The target is the ribonuclease VapC from bacteria.

Target sequence: MCKRREEGPEKVILVDTDVLIWVLRGREDIVRRFEEALEEKEGFVFITPVQEAEIFAGARKGEESLINSFLSSLKNIPIDSESGSRAGEYLAKYGKSHGTTLADAFVAAVASVNGLKLWTLNRKHFPMLKREDFFS

Starting design, a 64-residue minibinder and our first parent: QKNEIRAFFIRKFLSLIRVFRRVREKKEEEEDGEEEEELEEELEELQEAAQQLLKEYQEAVAEQ

A model of the two together, with the target as the first chain:
């Protein structure tokens, strides 16, 4: 327990696409939790280009600028070659056995490489992550 | 402070998106051409409001 508490791991969150979709839909419990995460001292909410791509792929005509404004207010962690290699390892190990997609593998890789906790509604898609690696 | 500012603006962005979606749904169901045109104008105003809000957000987090 004795880690110095200079803003604990729960304040560094990577948000999966499924959570963002419910935030955008206004599901009350998820929006409240999202806002709580934002208000903590160093509780920046992170995404990656993966979530950005998935959200824009589902956007209807006319929504692009509004969605861009919202996503631009979040921190976006670029995908680098270390994350790419890690994602490849995850796909090789879990792609067939657990249905891990390339998108899921990249999200897990970015979380792992950067020491982030993953907020997702589908933990079964992330067999490479331990229980303590998820945000609840 | 910055985290409270971000939360404030993000709440506003989410509100704008939800209003935009409601207005678009109403426009898609509307058969009156004059009413449909009014709803389209509202959608455009919401898009402009989001762009302006992003500008204000960026200034606010730049620390003055």
């Amino acid at each position: 327990m004795c880690k110095r508490r200079e803003e604990g791991p729960e304040k560094v969150i990577l948000v999966d696409t499924d959570v963002l979709i419910w935030v955008l839909r206004g599901r009350e419990d998820i929006v409240r939790r999202f806002e709580e995460a934002l208000e903590e001292k160093e509780g920046f909410v992170f995404i990656t280009p993966v979530q950005e791509a998935e959200i824009f792929a589902g956007a209807r005509k006319g929504e692009e600028s509004l969605i861009n404004s919202f996503l631009s207010s979040l921190k976006n962690i670029p995908i680098d070659s270390e994350s790419g290699s890690r994602a490849g390892e995850y796909l090789a190990k879990y792609g067939k056995s657990h249905g891990t997609t390339l998108a899921d593998a990249f999200v897990a890789a970015v979380a792992s490489v950067n020491g982030l906790k993953l907020w997702t509604l589908n933990r079964k898609h992330f067999p490479m992550l331990k229980r303590e690696d998820f945000f609840s | 402070q910055k985290n409270e500012i971000r939360a404030f603006f993000i709440r506003k962005f989410l509100s704008l998106i939800r209003v935009f979606r409601r207005v678009r749904e109403k426009k898609e169901e509307e058969e009156d051409g004059e009413e449909e045109e009014e709803l389209e104008e509202e959608l455009e105003e919401l898009q402009e409001a989001a762009q302006q809000l992003l500008k204000e957000y960026q200034e606010a987090v730049a620390e003055q």

The structures and the verdicts on binding were all computed, each verdict resting on how a structure prediction model scored the interface, and nothing here was measured.

### Trial 1: phenylalanine in place of Tyr57

We began on the binder's second helix. Tyr57 lay against the target's Ser73, and its side chain hydrogen-bonded to that residue's backbone. The substitution kept the aromatic ring and removed the hydroxyl.

The variant ranked lower than the parent, so the parent stayed. Phe57 still rested on Ser73, but the hydrogen bond was gone. Elsewhere, the binder's Arg11 and Arg21 lost their salt bridges with the target's Glu39 and Glu63. The missing hydroxyl probably mattered, since the ring contact alone did not hold the ranking.

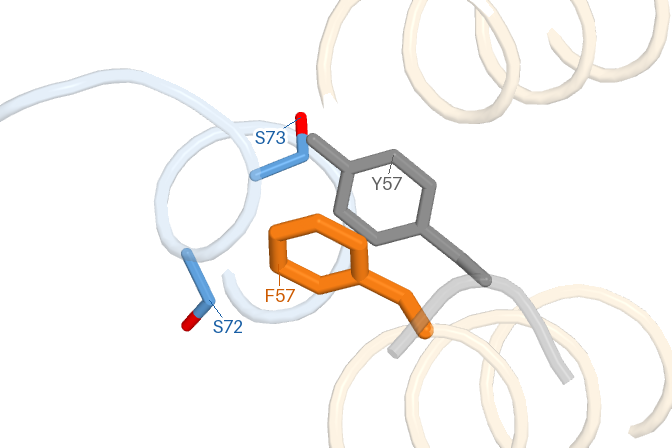
Phenylalanine in place of the binder's Tyr57, with the old side chain in gray, the new one in orange and the target's Ser72 and Ser73 in blue. Here and below, any dashes link polar atoms that lie close in one sampled model; only those that persist from model to model count as bonds in the text.

### Trial 2: leucine in place of Gln47, glutamate in place of Gln51

Two substitutions went in together, both on the second helix. Gln47 hydrogen-bonded through its side chain to the backbone of the target's Gly62, in a loop. Gln51 only skimmed Ser65 and Ser69.

The pair ranked lower, and the parent was kept. Leu47 moved onto the target's Leu66, giving up the bond to Gly62, while Glu51 just grazed Ser65. The binder's Ala50 also lost its contact with Leu66. Leucine cannot hydrogen-bond through its side chain, which may have cost something at Gly62, but the trial could not separate the two changes.

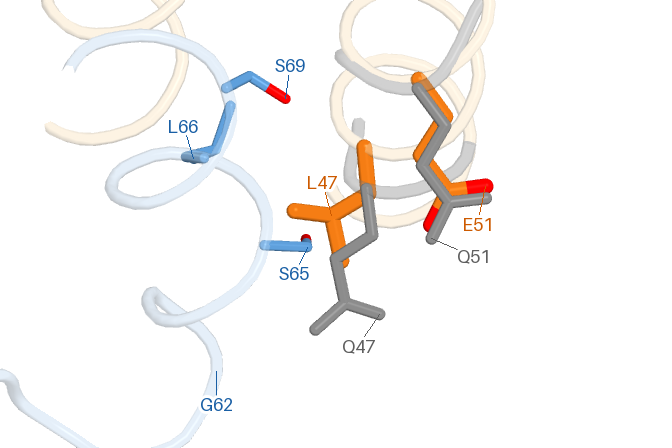
Leucine in place of Gln47 and glutamate in place of Gln51, shown with the target's Gly62, Ser65, Leu66 and Ser69.

### Trial 3: glutamate in place of Arg18, lysine in place of Arg21

Both substitutions fell on the first helix. Arg18 made only slight contact with the target's Val23, Leu24, Gly26 and Val31. Arg21 formed a salt bridge with the target's Glu63. One change reversed a charge; the other preserved it.

This pair ranked far lower than the parent, which went forward unchanged. Glu18 had no lasting contact with the target. Lys21 left Glu63 and hydrogen-bonded to the backbone of Leu24 instead. Losing the ion pair with Glu63 was a likely cost, though the charge reversal next door could have contributed as well.

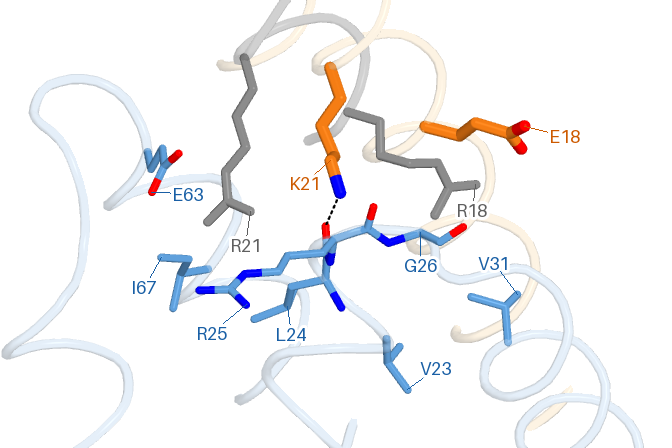
Glutamate in place of Arg18 and lysine in place of Arg21, with the target's Val23, Leu24, Arg25, Gly26, Val31, Glu63 and Ile67.

### Trial 4: tyrosine in place of Ala7, alanine in place of Tyr57

Here a large side chain arrived on one helix as another left the second. Ala7, near the start of the first helix, sat against the target's Glu39. Tyr57 still had its contact with Ser73 and the hydrogen bond to that residue's backbone.

The double variant ranked lower; the parent held its place. Tyr7 touched Leu38 and Glu39 and hydrogen-bonded to the backbone of Leu38. Ala57, however, had no lasting contact with the target. The new contacts at position 7 evidently did not make up for the rest, and the small alanine's failure to reach Ser73 was one plausible reason.

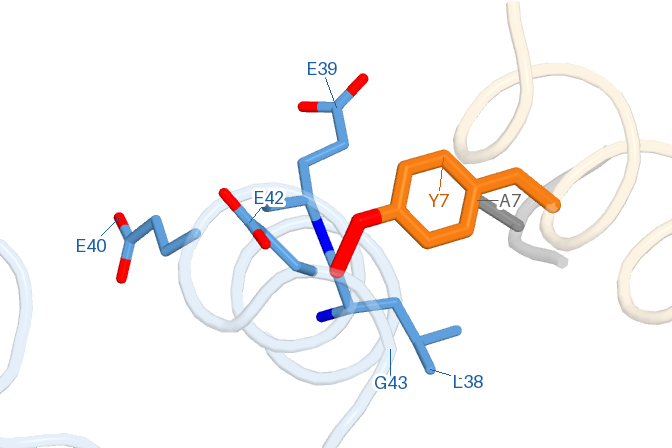
Tyrosine in place of the binder's Ala7, beside the target's Leu38, Glu39, Glu40, Glu42 and Gly43.

### Trial 5: valine in place of Ile10, serine in place of Ala50

Ile10, on the first helix, touched the target's Leu38, Phe70 and Ser73. Ala50, on the second, lay against Leu66. One substitution trimmed a nonpolar side chain, and the other added a hydroxyl.

This pair ranked higher and became the parent, so Val10 and Ser50 were carried forward. Val10 kept Leu38 and Phe70 but let go of Ser73. Ser50 stayed on Leu66 and hydrogen-bonded to Ser69 through both its backbone and its side chain. Those added polar contacts may have helped, but the two substitutions were never tested apart, so neither can claim the gain.

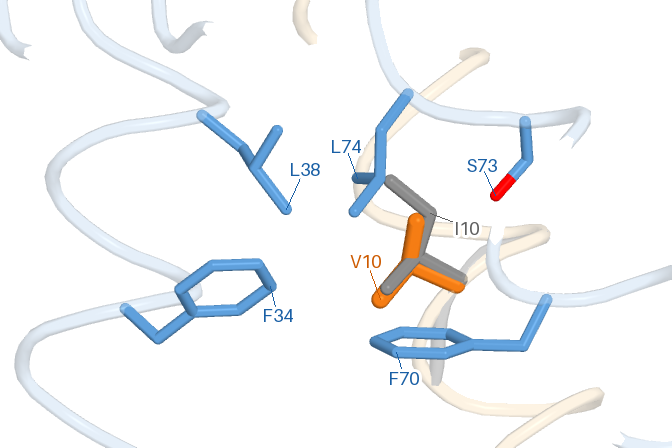
Valine in place of the binder's Ile10, with the target's Phe34, Leu38, Phe70, Ser73 and Leu74.

### Trial 6: tyrosine in place of Phe20

Further along the first helix, Phe20 rested on the target's Gly62, Glu63 and Leu66. Tyrosine kept the ring and added a hydroxyl.

The result was level with the parent, which therefore stayed as it was. Tyr20 held all three contacts and gained a hydrogen bond to the backbone of Gly62. The likely reading is that the retained ring did most of the work here, and the extra bond brought no visible benefit.

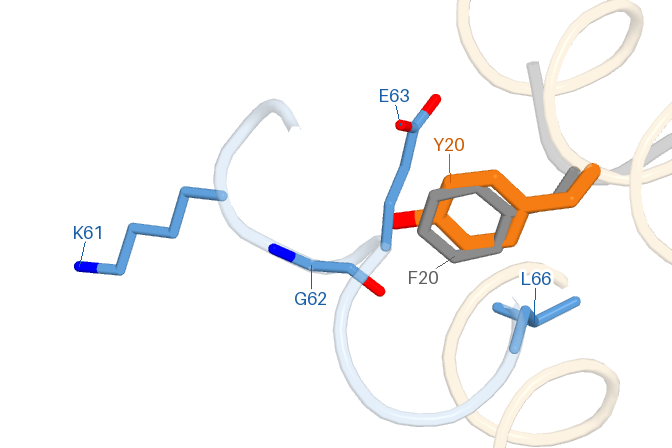
Tyrosine in place of the binder's Phe20, shown with the target's Lys61, Gly62, Glu63 and Leu66.

### Trial 7: arginine in place of Val10, alanine in place of Arg24

Val10, from the current parent, touched the target's Leu38 and Phe70. Arg24 lay against Arg60 and Glu63 and paired with Glu63 in a salt bridge, despite the like charge of Arg60 close by.

Together the substitutions ranked far lower, and neither was kept. Arg10 actually made more contacts, reaching Ser73 and Leu74 and hydrogen-bonding to the backbone of Ser73. Ala24 merely brushed Arg60. A charged side chain against Leu38 and Phe70 and a lost salt bridge with Glu63 were both plausible costs, and the trial did not say which weighed more.

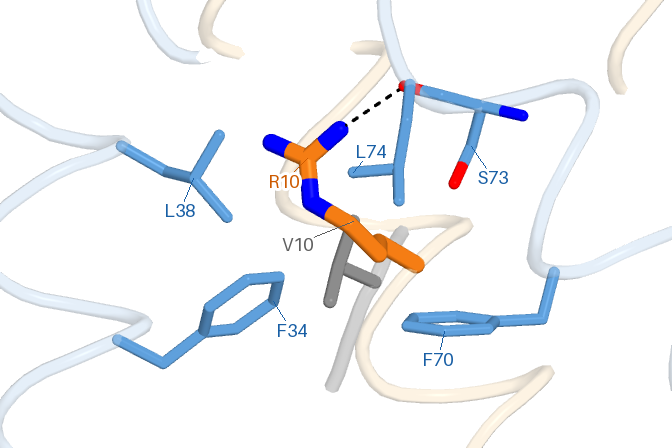
Arginine in place of the binder's Val10, near the target's Phe34, Leu38, Phe70, Ser73 and Leu74.

### Trial 8: methionine in place of Leu16, glutamate in place of Ile17

These neighbors sat mid-way along the first helix. Leu16 made only marginal contact with the target's Leu66. Ile17 was more deeply involved, lying against Leu24, Leu66 and Phe70.

The double variant ranked far lower, leaving the parent in place. The model could not place this binder on the target with any certainty, so there were no new contacts to interpret. Methionine is nonpolar like leucine, whereas glutamate put a negative charge where a nonpolar side chain had met three others. That makes Glu17 the likelier problem, but it was not tested alone.

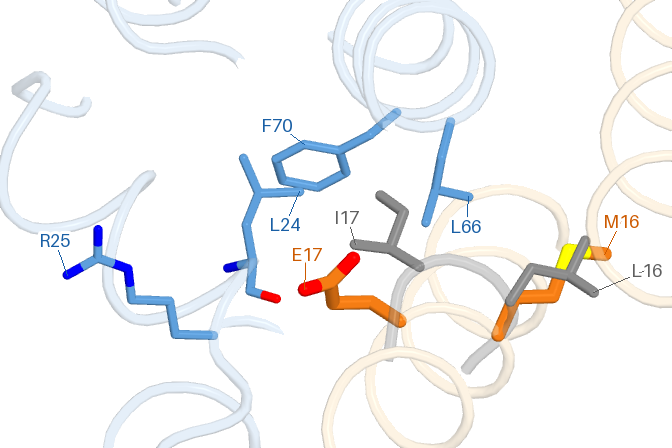
Methionine in place of Leu16 and glutamate in place of Ile17, with the target's Leu24, Arg25, Leu66 and Phe70.

### Trial 9: aspartate in place of Gln51

We returned to the second helix, where Gln51 in this parent touched the target's Ser65. Aspartate was shorter and brought a negative charge.

The ranking hardly moved, and the parent was retained. Asp51 made only fleeting contact with Ser65, and the backbone hydrogen bond from the binder's Ser50 to Ser69 disappeared. Position 51 probably contributed little through its side chain, which would explain why a change of both size and charge passed almost unnoticed.

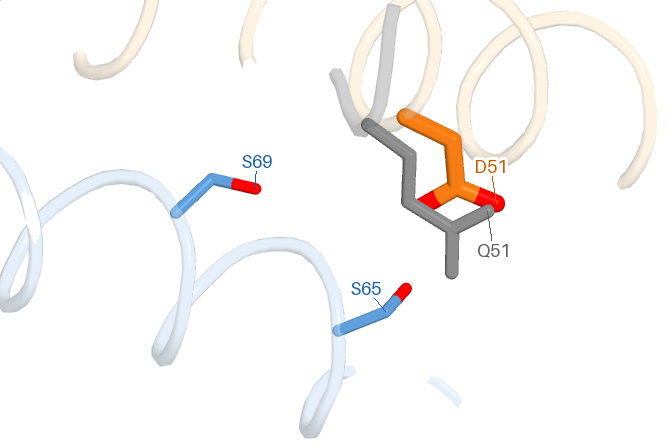
Aspartate in place of the binder's Gln51, beside the target's Ser65 and Ser69.

### Trial 10: methionine in place of Val61

Val61 lay near the end of the second helix and had no lasting contact with the target. The substitution exchanged one nonpolar side chain for a longer one.

It ranked higher than the parent and was carried forward, joining Val10 and Ser50. Yet Met61 had no lasting contact with the target either, so the interface offered no explanation for the gain.

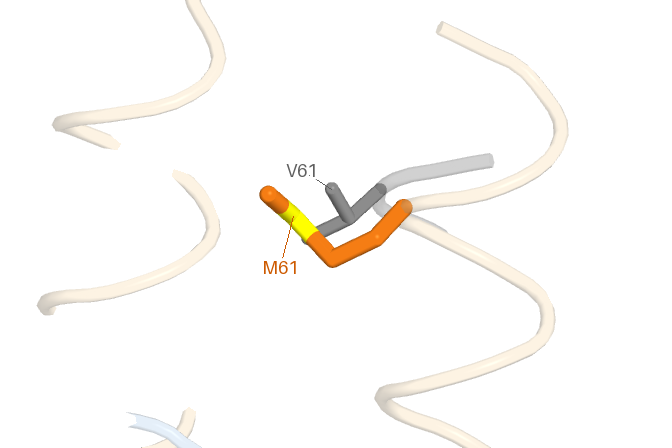
Methionine in place of the binder's Val61, where no target residue is close enough to be drawn.

### Trial 11: alanine in place of Phe13

On the first helix, Phe13 touched the target's Ser69, Phe70 and Ser73. Alanine removed the whole ring.

This variant ranked lower, and Phe13 was retained. Ala13 still met Phe70 but no longer reached either serine. The binder's Ile17 lost its own contact with Phe70, and the side chain of Ser50 switched its hydrogen bond from Ser69 to Ser65. The simplest inference is that alanine was too small to fill the space the ring had occupied.

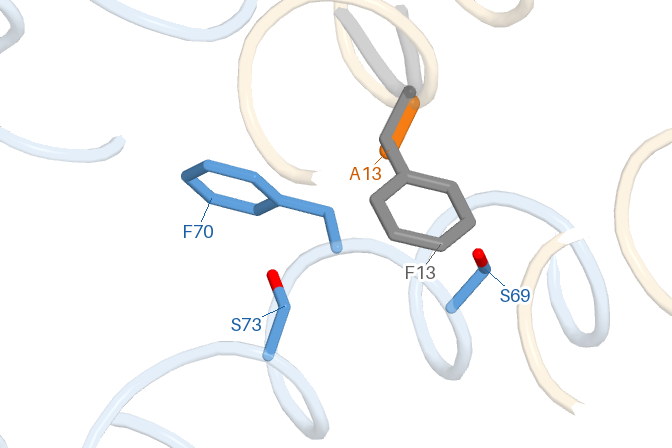
Alanine in place of the binder's Phe13, with the target's Ser69, Phe70 and Ser73.

### Trial 12: lysine in place of Arg11

Arg11 lay against the target's Glu35 and formed a salt bridge with Glu39. Lysine kept the positive charge, so this trial asked whether charge alone was enough.

The substitution ranked far lower, and the parent kept its arginine. Lys11 preserved the salt bridge with Glu39 but lost the contact with Glu35. Further up the helix, the binder's Asn3 lost its hydrogen bonds to the backbones of Glu40 and Gly43. Charge alone was apparently insufficient, and arginine's larger head group may have mattered for reaching both glutamates.

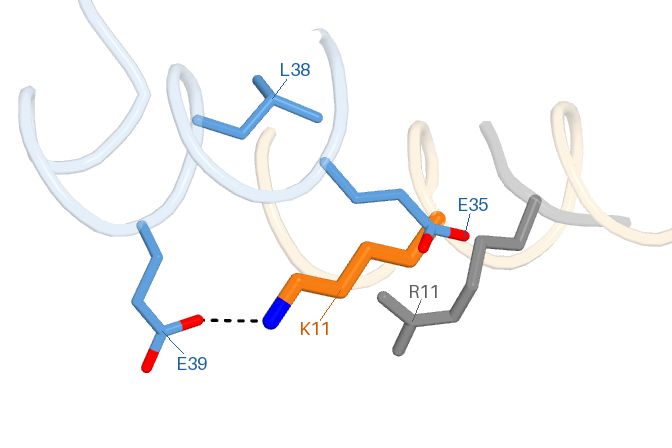
Lysine in place of the binder's Arg11, shown with the target's Glu35, Leu38 and Glu39.

### Trial 13: tyrosine in place of Phe20

This substitution came round again, now on a parent that also carried Met61. Phe20 touched the target's Gly62, Glu63 and Leu66, as before.

Once more it drew even with the parent, and Phe20 stayed. Tyr20 repeated its earlier behavior, keeping all three contacts and adding a hydrogen bond to the backbone of Gly62. An aromatic ring seemed to suffice, with or without the hydroxyl.

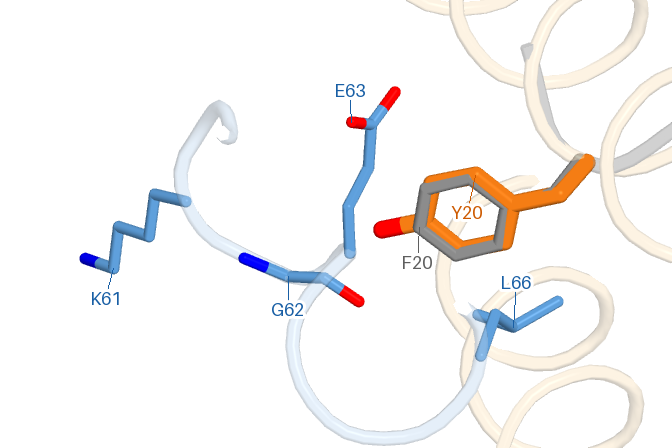
Tyrosine in place of Phe20 on the later parent, near the target's Lys61, Gly62, Glu63 and Leu66.

### Trial 14: isoleucine in place of Ala7

Ala7 lay against the target's Leu38 and Glu39 in this parent. Isoleucine was bulkier and just as nonpolar, and this time position 7 changed alone.

It ranked far lower, so alanine remained. Ile7 kept Leu38 but exchanged Glu39 for Glu42 and Gly43. Asn3 lost both of its backbone-directed hydrogen bonds, to Glu40 and Gly43, and the binder's Arg6 came away from Leu38. The added bulk probably fitted poorly at this end of the helix.

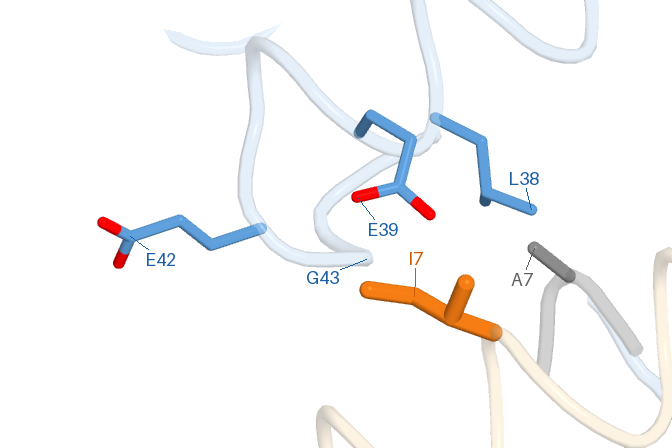
Isoleucine in place of the binder's Ala7, with the target's Leu38, Glu39, Glu42 and Gly43.

### Trial 15: tyrosine in place of Phe20, glutamine in place of Arg21

The familiar Phe20 substitution now had a partner. Phe20 touched Gly62, Glu63 and Leu66 on the target, while Arg21 held its salt bridge with Glu63. Glutamine removed the positive charge.

The pair ranked far lower, and the parent was unchanged. Tyr20 hydrogen-bonded to the backbone of Gly62 but otherwise rested only on Leu66. Gln21 turned to Leu24 and Arg25, hydrogen-bonding to the backbone of Leu24. Since Tyr20 alone had twice been neutral, the lost charge at position 21 was the leading suspect, though not yet an isolated one.

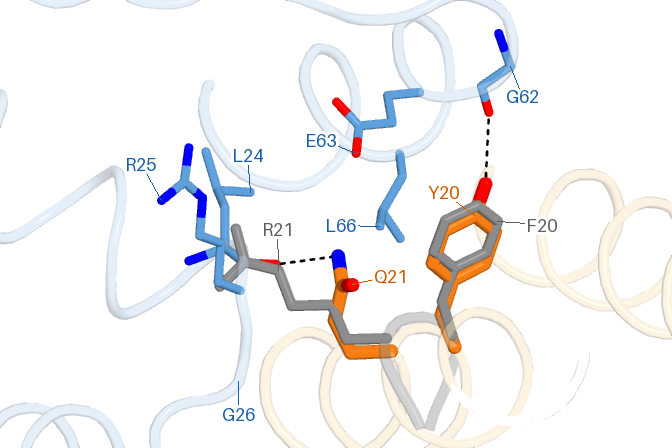
Tyrosine in place of Phe20 and glutamine in place of Arg21, the old binder laid onto the new pose, with the target's Leu24, Arg25, Gly26, Gly62, Glu63 and Leu66.

### Trial 16: glutamine in place of Arg21

Here was the isolating test: Phe20 stayed, and only Arg21, with its salt bridge to the target's Glu63, was replaced.

The single substitution also ranked far lower, and Arg21 was kept. Gln21 made the same new contacts with Leu24 and Arg25 and no longer paired with Glu63. Position 21 was therefore enough by itself to produce a large predicted loss, most likely because uncharged glutamine cannot form a salt bridge.

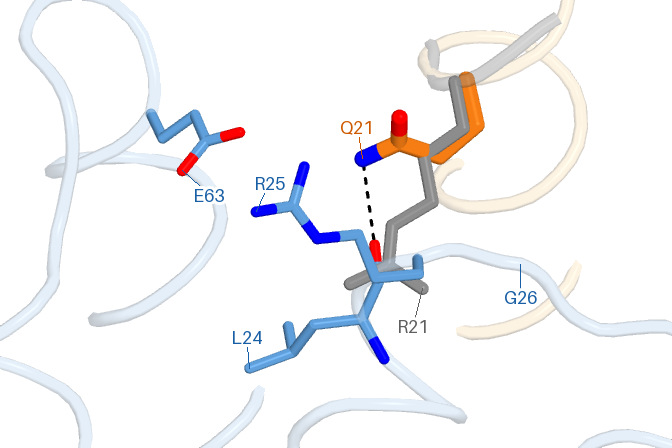
Glutamine in place of the binder's Arg21, the old binder laid onto the new pose, with the target's Leu24, Arg25, Gly26 and Glu63.

### Trial 17: isoleucine in place of Ala7, phenylalanine in place of Tyr57

Two substitutions seen earlier were now combined. Ala7 touched the target's Leu38 and Glu39; Tyr57 lay on Ser73 and hydrogen-bonded to its backbone.

The combination ranked lower, and the parent survived. Ile7 again shifted toward Glu42 and Gly43, and Phe57 kept Ser73 without the hydrogen bond. Oddly, the drop was smaller than for Ile7 alone, and the contacts did not show why. It would be a stretch to call Phe57 a remedy, since it had ranked lower by itself on the first parent.

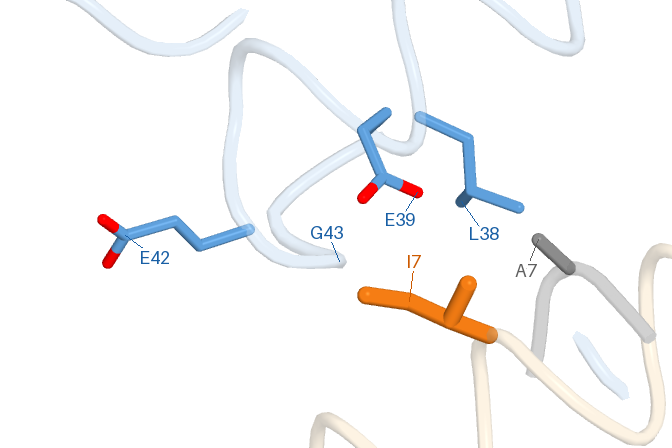
Isoleucine in place of the binder's Ala7 in the combined variant, beside the target's Leu38, Glu39, Glu42 and Gly43.

### Trial 18: glutamine in place of Phe13

Phe13 still touched the target's Ser69, Phe70 and Ser73. Glutamine offered some length, but with a polar end and no ring.

It ranked far lower, and the parent stood. Gln13 kept only Ser69, losing Phe70 and Ser73. Asn3 again lost its hydrogen bonds to Glu40 and Gly43. A polar side chain was probably a poor substitute for an aromatic one beside Phe70.

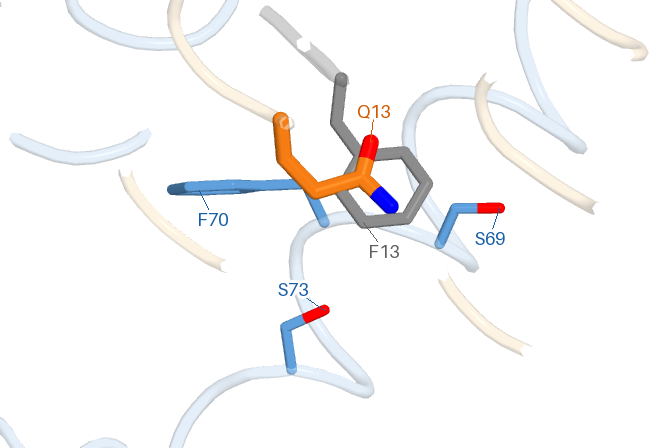
Glutamine in place of the binder's Phe13, shown with the target's Ser69, Phe70 and Ser73.

### Where the design ended up

The overall best was the parent from trial 10, which differed from the start by Val10, Ser50 and Met61. It was predicted to rank far higher than the starting design.

Final design: QKNEIRAFFVRKFLSLIRVFRRVREKKEEEEDGEEEEELEEELEELQEASQQLLKEYQEAMAEQ

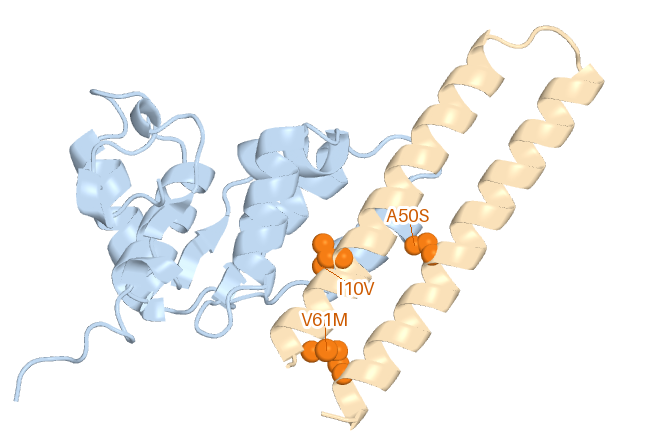
The whole final complex, with the target in pale blue, the binder in pale orange and the side chains that differ from the start as orange spheres.

### What this target wants from a binder

The predictions favor a nonpolar stripe along the binder's first helix, facing the target's Leu24, Leu38, Leu66 and Phe70. Position 13 wants a large aromatic: alanine ranked lower and glutamine far lower. Position 20 accepts phenylalanine or tyrosine equally. Valine suits position 10, and Ile17 belongs to the same stripe. Charge at 10 or 17 looks unwise, although each was tried only alongside another change.

Around that stripe, arginines meet the target's acidic residues. Arg11 faces Glu35 and Glu39, and lysine did not replace it. Arg21 pairs with Glu63; glutamine alone cost a great deal, and lysine also fared badly, though in a pair. Arg24 pairs with Glu63 too, but its removal was never isolated.

Position 7 favors a small side chain. Isoleucine alone ranked far lower, while tyrosine was tested only with a second change.

On the second helix, Tyr57 is worth keeping for its hydroxyl as well as its ring. Gln47 and Ser50 offer polar contacts with Gly62 and Ser69, but their separate value is unproven. Position 51 tolerates aspartate. Methionine at 61 is favored for reasons the interface does not reveal.